The antibody Fv studied here covers a face of its target built mostly from loops, with one short strand at the edge. Basic side chains dominate this surface, but acidic residues, exposed aromatic rings and cysteines lie among them. The target is the C-terminal zinc-finger domain of DNA topoisomerase I from Vibrionaceae.

Target sequence: MFIGCESYPECHYIAHMDEEQPQKQIACPACSKGNLVERKSRYGKVFHACDSYPKCDFALNTEPVEGECQECGFKLLTKKKSGLVCADRKCQAVQK

Starting design, the first reference: VH: QVQLKQSGPGLVQPSQSLSITCTVSGFSDLNLNMHWVRQSPGKGLEWLGVILKKGITNYNTPFTSRLSINKDNSKSQVFFKMNSLQSNDTAIYYCARGQSATTNGLEYWGQGTLVTVSA VL: DILLTQSPVILSVSPGERVSFSCRASQSIFFFLHWYQQRTNGSPRLLIKYADEPASGIPSRFSGSGSGTDFTLSINSVESEDIADYYCQQDDAQPDTFGAGTKLELK

Folding the sequences together gives this model.
């Protein structure tokens, strides 16, 4: 994967380092075929979404944390003010 | 061709229990992830709770002591039971779900069950 | 619980006019806001999910916008079949909550 860059020559150096230090990839917990990617909404807010959009419309507005929900088995957690919680909004169980 | 079909009695006496069955057809994924919502003139649309694929339930706080949601995946059915009904529980009760087990936004709704609790 | 405030209570318009519905949340819900249409004697029908994504089969005259606390549903040219009640719903935090609705009627 090539990353677009405006800064020369730092962009070329970073591209080579990316091959040696691969980006952390989190599998989409909804479809398991895609990966979560960081995106920016048209209002400038950062969120995470499945790269198989629109076939998979999973989205998360908080920091993804790899793990499995102790209550429902959903394979993603997230950090909120209340602590570590299930990233399935239908569950949102706090992890202990 | 996806359908959520509701059944159950419409007239309930005070302090009685309400039971509604939501039968699902037309989904290739039979994980019965199901929300329940009621609609009344006084409070409009009210979310009552959800049952997830592992049978875990989350109920809206005012209903936790009298609401029970269960399912039978082999029959593609979800069962709603609410105890101790009073006149202010008169409403149309709906089962509803999203397009997939994890997608929000309630794309599919049952036809509704009008429940009248006599005064 | 997150309060959703819809305004106005009633919209009276002529066919072909543009109309907008407002929904304001008591706290940020990012884009986890959905819009529903409900015709007389019908079940709610999902129109817009995630603030601005039309649901399957929804006519192109319907559009949504907003994020955070302020959201808008628009119909760019009202048709007689659009006469209904319109509701917003959030599912960012449980319990899910709905607005009180806006009634669209013809003049």
């Amino acid at each position: 994967m090539f990353i677009g860059c405006e800064s020369y020559p730092e962009c070329h150096y970073i591209a080579h380092m990316d091959e040696e230090q691969p980006q952390k990839q989190i599998a989409c917990p909804a479809c398991s075929k895609g990966n979560l990617v960081e995106r920016k909404s048209r209002y400038g807010k950062v969120f995470h979404a499945c790269d198989s959009y629109p076939k998979c419309d999973f989205a998360l507005n908080t920091e993804p944390v790899e793990g499995e929900c102790q209550e429902c088995g959903f394979k993603l957690l997230t950090k909120k003010k209340s602590g570590l919680v299930c990233a399935d909004r239908k569950c949102q169980a706090v992890q202990k | 061709q996806v359908q959520l079909k509701q059944s159950g009695p419409g007239l309930v006496q005070p302090s009685q229990s309400l039971s509604i069955t939501c039968t699902v057809s037309g989904f290739s994924d039979l994980n019965l992830n199901m929300h329940w919502v009621r609609q009344s003139p006084g409070k409009g649309l009210e979310w009552l709770g959800v049952i997830l694929k592992k049978g875990i339930t989350n109920y809206n706080t005012p209903f936790t002591s009298r609401l029970s949601i269960n399912k039978d995946n082999s029959k593609s059915q979800v069962f709603f039971k609410m105890n101790s009904l009073q006149s202010n529980d008169t409403a149309i009760y709906y089962c509803a779900r999203g397009q997939s087990a994890t997608t929000n936004g309630l794309e599919y709704w049952g036809q509704g069950t009008l429940v009248t609790v006599s005064a | 619980d997150i309060l959703l405030t819809q305004s106005p209570v009633i919209l009276s318009v002529s066919p072909g006019e543009r109309v907008s519905f407002s929904c304001r949340a008591s706290q940020s819900i990012f884009f986890f806001l959905h819009w529903y249409q409900q015709r007389t004697n019908g079940s709610p029908r999902l129109l817009i999910k995630y603030a601005d994504e039309p649901a399957s089969g929804i006519p192109s005259r319907f559009s949504g916008s907003g994020s955070g606390t302020d959201f808008t549903l628009s119909i760019n040219s009202v048709e007689s079949e659009d006469i209904a009640d319109y509701y917003c719903q959030q599912d960012d935090a449980q319990p899910d909550t709905f607005g009180a609705g806006t009634k669209l009627e013809l003049k």

Residues are numbered sequentially along each chain. Structures and outcomes alike come from a prediction model, not from measurement, and may not reflect real binding.

In the starting design, the heavy chain lies over target residues Cys72, Lys90 and Cys91 and reaches Ala30 and Phe74 through CDR-H3. The light chain sets the aromatic rings of CDR-L1 against Lys45, Phe47, Ala59 and Asn61, while its Lys49 and Asp52 form salt bridges with the target's Asp57 and Arg42.

## Light chain: isoleucine in place of Phe30

The first mutation is in CDR-L1, where light Phe30 rests against the target's Lys45, Phe47 and Asn61. Isoleucine in place of Phe30 on the target: probable impairment. The model finds no reliable placement for the new side chain, so its contacts cannot be read. Isoleucine is greasy but not aromatic, and the loss of the flat ring beside Phe47 may be what costs the mutant. The reference is unchanged.

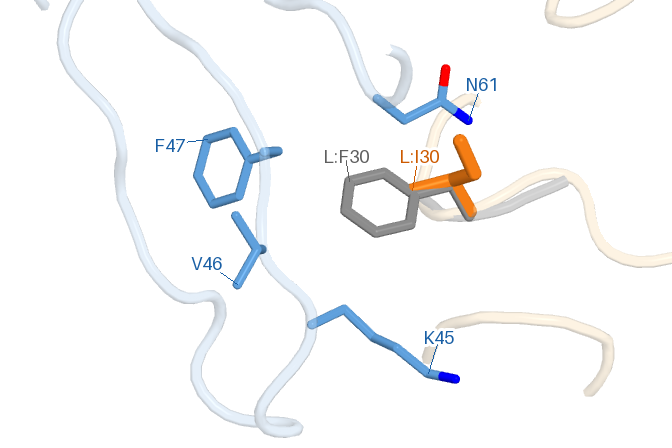
Light Phe30 (gray) and its isoleucine replacement (orange), laid onto the earlier pose, with target residues Lys45, Val46, Phe47 and Asn61 in blue. Dashes in these pictures mark polar contacts in a single prediction; the description keeps to bonds found in a majority of the models.

## Heavy chain: lysine in place of Ile56

Heavy Ile56, in CDR-H2, makes only glancing contact with the target's Glu71. With lysine in place of Ile56, binding is predicted to improve. Lys56 forms a salt bridge with Glu71 and lies against Cys72 and Cys91. The pose shifts as well, and heavy Ala101 loses its backbone hydrogen bond to Lys90. Opposite charges probably suit this spot better than a hydrophobic side chain facing an acid. Lys56 enters the reference.

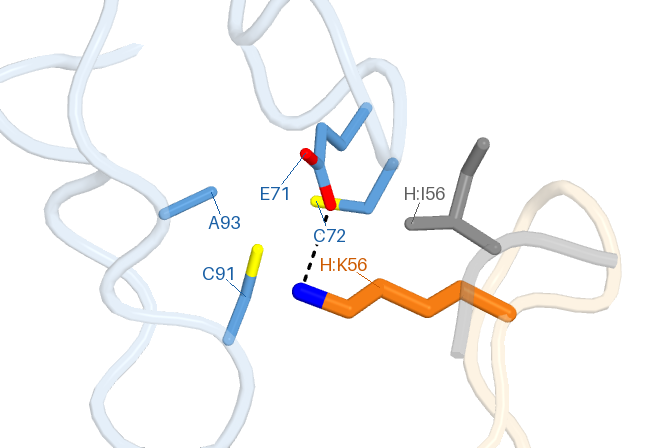
Heavy lysine in place of Ile56, with target residues Glu71, Cys72, Cys91 and Ala93.

## Heavy chain: leucine in place of Lys56, arginine in place of Ser100

This mutant replaces the new Lys56, with its salt bridge to Glu71, and also Ser100 in CDR-H3, which only grazes the target's Ala30 and Asp57. In silico, the pair of mutations should lower affinity for the target by a wide margin. Neither new side chain is placed with confidence. Leucine cannot pair with Glu71, which may contribute, but the two effects cannot be separated. The reference keeps Lys56 and Ser100.

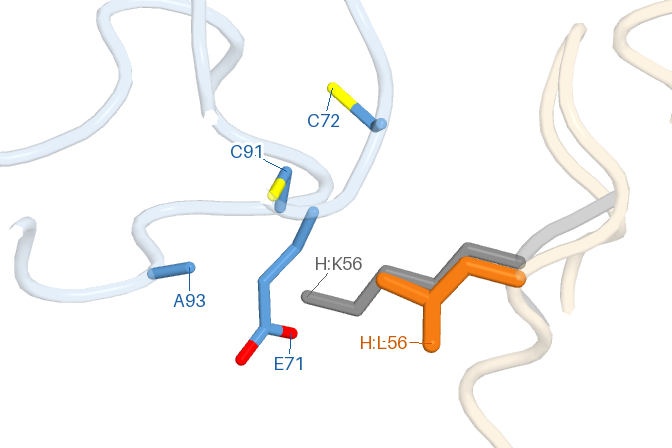
Heavy leucine in place of Lys56, laid onto the earlier pose, with target residues Glu71, Cys72, Cys91 and Ala93.

## Light chain: threonine in place of Phe32

Light Phe32, in CDR-L1, lies against the target's Asn61 and Arg89. Threonine in place of Phe32 on the target: probable impairment, and a severe one. No dependable pose emerges for Thr32. Threonine is small and has no ring, so it probably cannot cover the same surface. Phe32 stays in the reference.

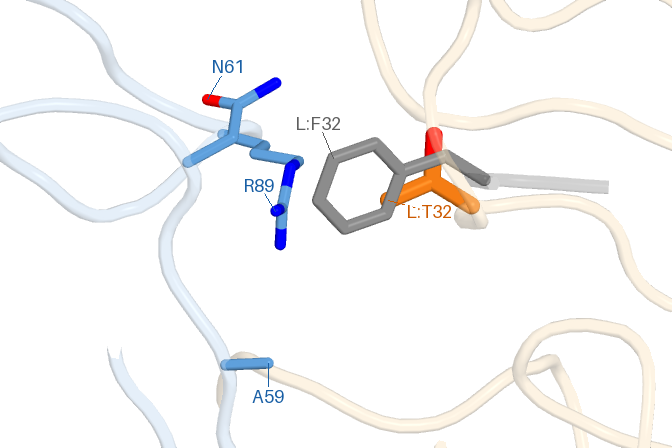
Light threonine in place of Phe32, with target residues Ala59, Asn61 and Arg89.

## Heavy chain: alanine in place of Thr102

Heavy Thr102, in CDR-H3, sits against two target rings, Phe58 and Phe74. With alanine in place of Thr102, binding is predicted to improve. Ala102 keeps both rings and adds contact with Asp88, while neighboring Ala101 now meets Ala30. Lys56 gives up its contact with Cys72. A small, nonpolar side chain may simply sit more easily beside the aromatic rings. Ala102 is carried forward.

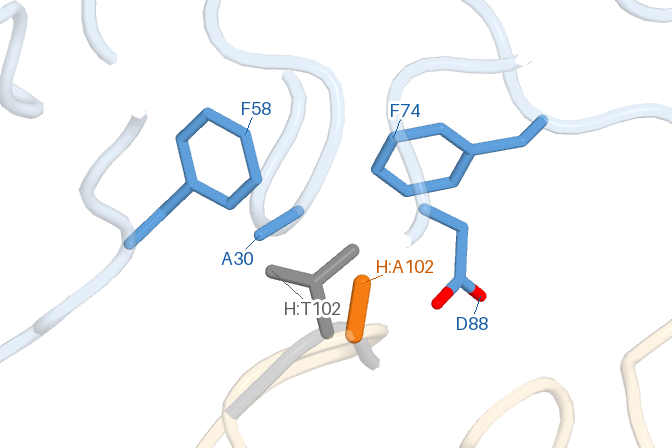
Heavy alanine in place of Thr102, with target residues Ala30, Phe58, Phe74 and Asp88.

## Light chain: histidine in place of Lys49

Light Lys49 is a framework residue that forms a salt bridge with the target's Asp57. In silico, histidine in place of Lys49 should lower affinity for the target. His49 still reaches Asp57, through a hydrogen bond and close packing, and light Tyr50 gains a hydrogen bond to the backbone of Ala59. Heavy Gln99, however, loses its hydrogen bonds to the backbone of Pro54 and Lys55. Histidine is mostly uncharged at neutral pH, so it is probably a weaker partner for an acid. Lys49 remains.

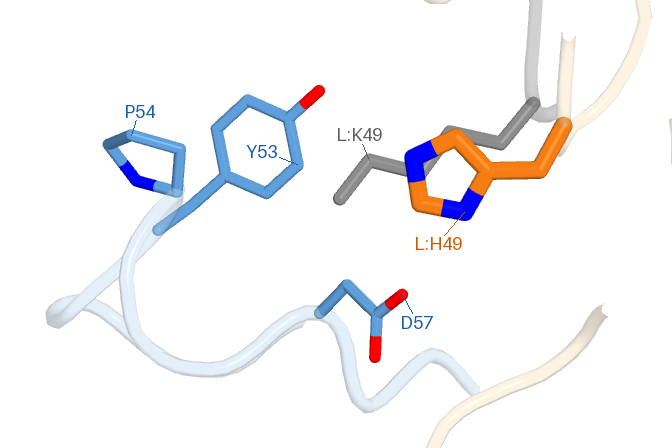
Light histidine in place of Lys49, with target residues Tyr53, Pro54 and Asp57.

## Heavy chain: arginine in place of Lys53, asparagine in place of Ser100, glycine in place of Ala102

Lys53 brushes the target's Cys72 and Gly73, and Ser100 has similarly light contact around Ala30 and Asp57. Ala102 sits firmly against Phe58, Phe74 and Asp88. The three mutations on the target: probable improvement. Arg53 now rests on Gly73, and Asn100 meets Ala30 and hydrogen-bonds to Asp57, whereas Gly102 keeps only light contact. Longer polar side chains at 53 and 100 may offset what glycine gives up, though the shares are unknown. All three enter the reference.

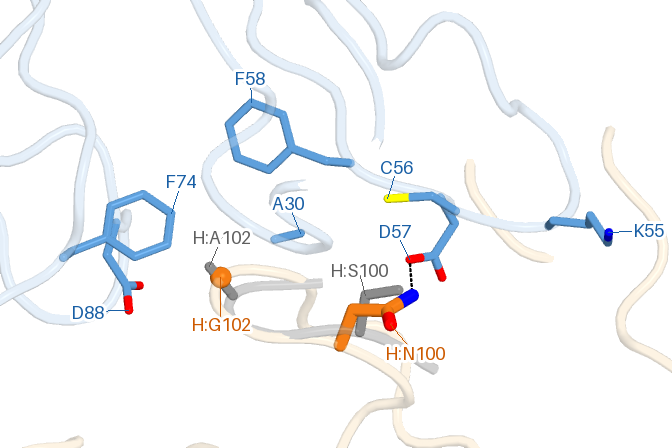
Heavy asparagine in place of Ser100 and glycine in place of Ala102, with target residues Ala30, Lys55, Cys56, Asp57, Phe58, Phe74 and Asp88.

## Light chain: glycine in place of Phe32, asparagine in place of Asp91

Phe32 covers the target's Asn61 and Arg89. Asp91, in CDR-L3, holds Arg89 through a salt bridge and a backbone hydrogen bond. With both mutations, binding is predicted to weaken greatly. Gly32 has no lasting contact, and Asn91 only skims Arg89. Light Gln94 also loses its hydrogen bond to the backbone of Lys90. The mutant removes both a ring and a negative charge near Arg89, and either loss could matter. The reference stands.

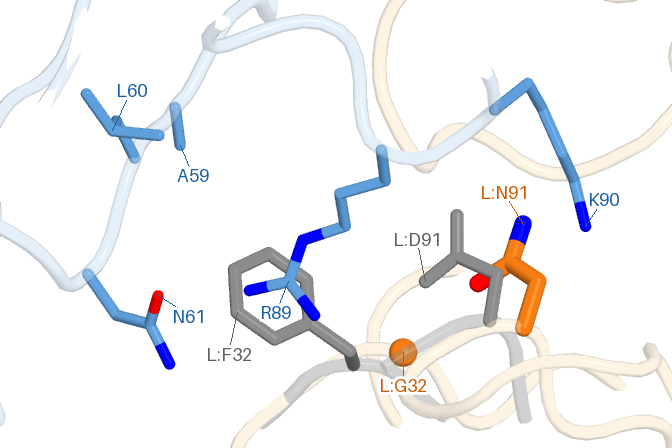
Light glycine in place of Phe32 and asparagine in place of Asp91, with target residues Ala59, Leu60, Asn61, Arg89 and Lys90.

## Heavy chain: valine in place of Ala101; light chain: histidine in place of Pro95

Heavy Ala101 lies against the target's Phe74, while light Pro95 has no steady contact. In silico, this pair should raise affinity for the target. Val101 reaches Ala30 as well as Phe74, and His95 lightly meets Lys90. Light Ala93 gains a backbone hydrogen bond to Lys90, and the side chain of light Gln94 now bonds to the backbone of Cys91 instead of Lys90. Valine's larger hydrophobic surface is a plausible contributor, but the mutations are not tested apart. Both are kept.

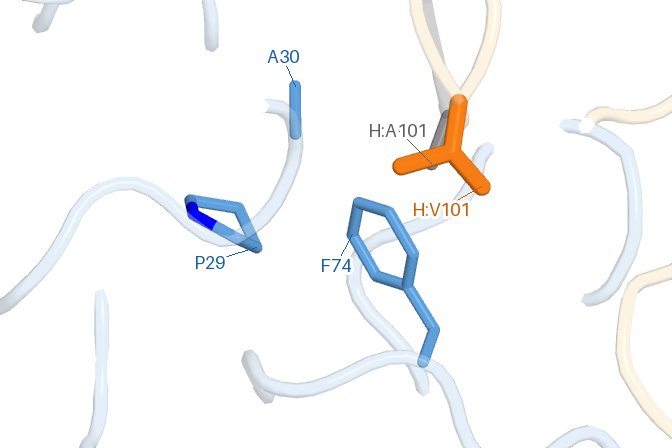
Heavy valine in place of Ala101, with target residues Pro29, Ala30 and Phe74.

## Light chain: phenylalanine in place of Asp92

Light Asp92, in CDR-L3, has only slight contact with the target's Arg89 and Gln92. Phenylalanine in place of Asp92 on the target: probable impairment, again severe. The new ring has no trustworthy position. So weak an initial contact does not explain so large a loss, although a bulky hydrophobic group may fit poorly beside Arg89. Asp92 is retained.

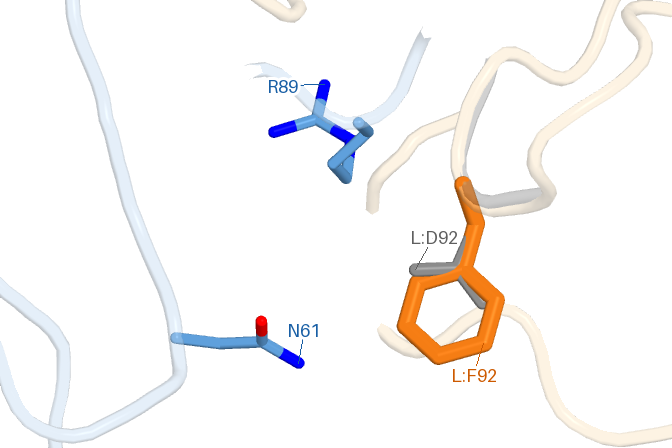
Light phenylalanine in place of Asp92, laid onto the earlier pose, with target residues Asn61 and Arg89.

## Heavy chain: threonine in place of Asn100

Heavy Asn100 lies against the target's Cys56 in the current reference. With threonine in place of Asn100, binding is predicted to hold steady. Thr100 keeps Cys56 and hydrogen-bonds to Asp57, and neighboring Thr103 also gains a hydrogen bond to Asp57. Both residues are polar and modest in size, which may be why they are interchangeable here. The reference retains Asn100.

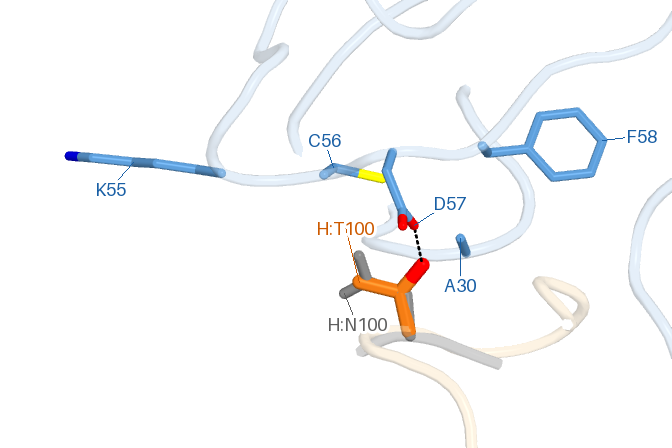
Heavy threonine in place of Asn100, with target residues Ala30, Lys55, Cys56, Asp57 and Phe58.

## Heavy chain: arginine in place of Asn58, serine in place of Thr103; light chain: serine in place of Phe32

Heavy Asn58 hydrogen-bonds to the backbone of the target's Lys90, and Thr103 has no steady contact. Light Phe32 spans Ala59, Leu60, Asn61 and Arg89. In silico, the triple mutant should have far lower affinity for the target. Arg58 keeps the bond to Lys90 and adds Cys91, yet both serines only skim Arg89. Losing the ring at light position 32 is a likely contributor, though this mutant does not isolate it. None of the mutations is adopted.

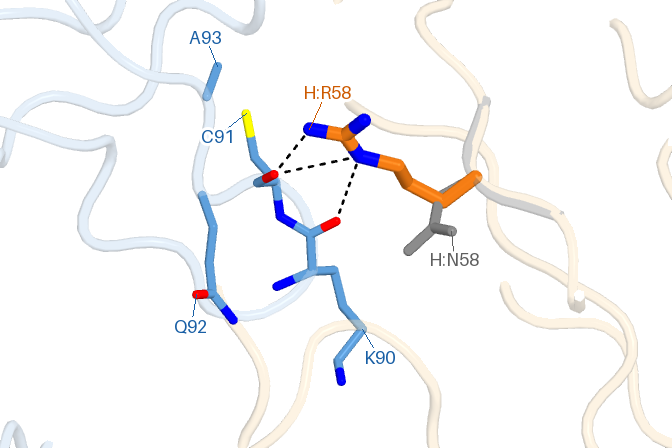
Heavy arginine in place of Asn58, with the old binder laid onto the new pose and target residues Lys90, Cys91, Gln92 and Ala93.

## Heavy chain: isoleucine in place of Leu52, aspartate in place of Gly55

Leu52, in CDR-H2, lies against the target's Cys72, Lys90 and Cys91; nearby Gly55 has no steady contact. The two mutations on the target: probable improvement. Ile52 touches the same residues, and Asp55 touches nothing steadily. The changes appear elsewhere: Arg53 and Asn100 gain hydrogen bonds to the backbone of Cys72 and Asp57, while Lys54 loses its salt bridge with Glu68. The contacts at the mutated positions do not explain the gain. Both mutations join the reference.

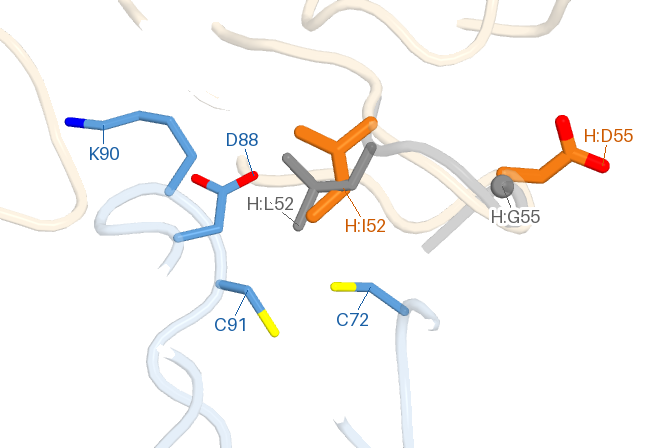
Heavy isoleucine in place of Leu52 and aspartate in place of Gly55, with target residues Cys72, Asp88, Lys90 and Cys91.

## Heavy chain: tryptophan in place of Asn100, tyrosine in place of Thr103

Asn100 rests on the target's Ala30 and Cys56 and hydrogen-bonds to the backbone of Asp57. Thr103 hydrogen-bonds to Asp57 and lies against Phe58. With these two mutations, binding is predicted to weaken. Trp100 gains Cys31 and bonds to the backbone of Lys55, while Tyr103 turns to Asp88 and Lys90. Heavy Asn33, Arg53 and Gln99 each lose a hydrogen bond. Two bulky rings may disturb their neighbors more than they add. The reference is unchanged.

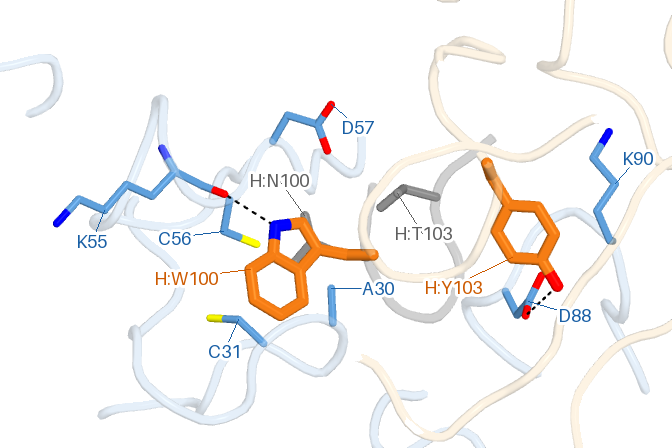
Heavy tryptophan in place of Asn100 and tyrosine in place of Thr103, with target residues Ala30, Cys31, Lys55, Cys56, Asp57, Asp88 and Lys90.

## Heavy chain: valine in place of Lys54; light chain: tyrosine in place of Phe32

Heavy Lys54 lies against the target's Cys72, and light Phe32 again covers Ala59, Leu60, Asn61 and Arg89. In silico, this pair should not alter affinity for the target. Val54 keeps Cys72. Tyr32 stays against Asn61 and Arg89 and adds hydrogen bonds to both, but light Asp91 loses its salt bridge with Arg89 as Asp92 gains one. Tyrosine preserves the aromatic ring, which may be why it is tolerated. Neither mutation is carried forward.

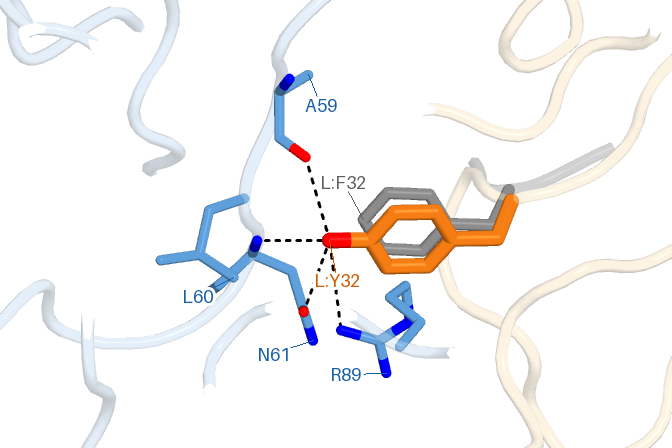
Light tyrosine in place of Phe32, with target residues Ala59, Leu60, Asn61 and Arg89.

## Heavy chain: aspartate in place of Asn100, proline in place of Val101

Asn100 holds the target's Ala30, Cys56 and the backbone of Asp57. Val101 lies against Ala30 and Phe74 and shares a backbone-to-backbone hydrogen bond with Ala30. The double mutation on the target: probable impairment, and a large one. Asp100 keeps only Ala30, and Pro101 has just light contact with Ala30 and Phe74. Heavy Asn33, Arg53 and Gln99 also lose hydrogen bonds. A negative charge near Asp57 may be unfavorable, but proline's share cannot be separated. Asn100 and Val101 stay.

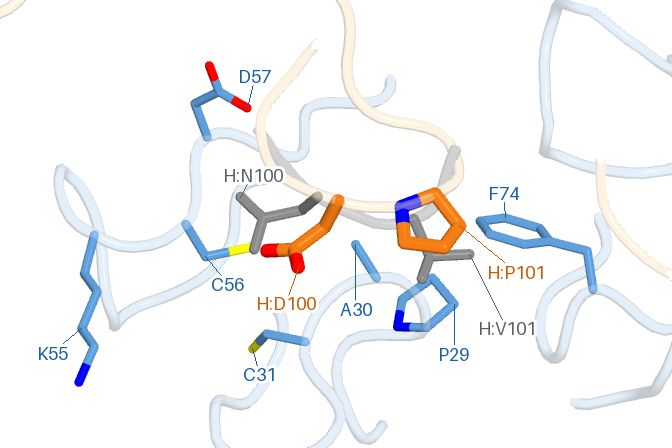
Heavy aspartate in place of Asn100 and proline in place of Val101, with target residues Pro29, Ala30, Cys31, Lys55, Cys56, Asp57 and Phe74.

## The final design

The best design is the reference carrying heavy Ile52, Arg53, Asp55, Lys56, Asn100, Val101 and Gly102 and light His95. It is predicted to bind far better than the starting design.

Final design: VH: QVQLKQSGPGLVQPSQSLSITCTVSGFSDLNLNMHWVRQSPGKGLEWLGVIIRKDKTNYNTPFTSRLSINKDNSKSQVFFKMNSLQSNDTAIYYCARGQNVGTNGLEYWGQGTLVTVSA VL: DILLTQSPVILSVSPGERVSFSCRASQSIFFFLHWYQQRTNGSPRLLIKYADEPASGIPSRFSGSGSGTDFTLSINSVESEDIADYYCQQDDAQHDTFGAGTKLELK

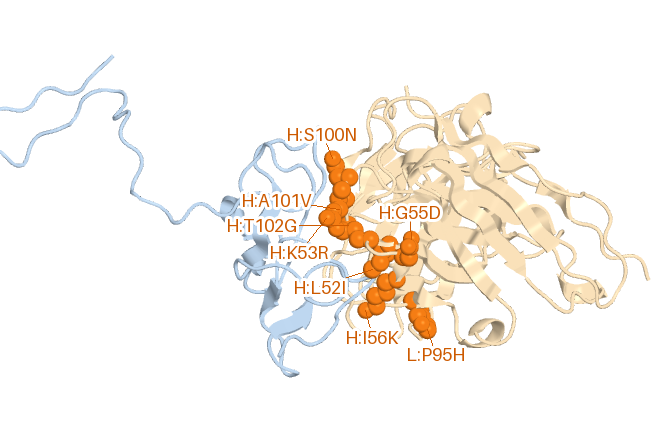
The whole final complex, with the target in pale blue, the binder in pale orange and the side chains that differ from the start as orange spheres.

## What this target wants from a binder

The predictions favor an aromatic light chain at the target's Phe47, Asn61 and Arg89. Light position 32 calls for a ring: threonine alone fails badly, glycine and serine fail in company, and tyrosine holds steady alongside a second mutation. Phenylalanine also outperforms isoleucine at position 30.

Charge should match the surface. Heavy Lys56 suits Glu71, and light Lys49 suits Asp57 better than histidine does. Light Asp92 should not become phenylalanine. Asp91 pairs with Arg89, but its importance is not isolated.

In CDR-H3, position 102 favors a small residue: alanine improves on threonine, and glycine is accepted within a favorable trio. Position 100 takes asparagine or threonine equally well, while arginine, tryptophan and aspartate appear only in weakened combinations. Valine at 101 fits Ala30 and Phe74, and proline there is best avoided, though neither was tested alone.

The benefits of heavy Ile52, Arg53 and Asp55 and light His95 remain unassigned, since each arrived with other mutations.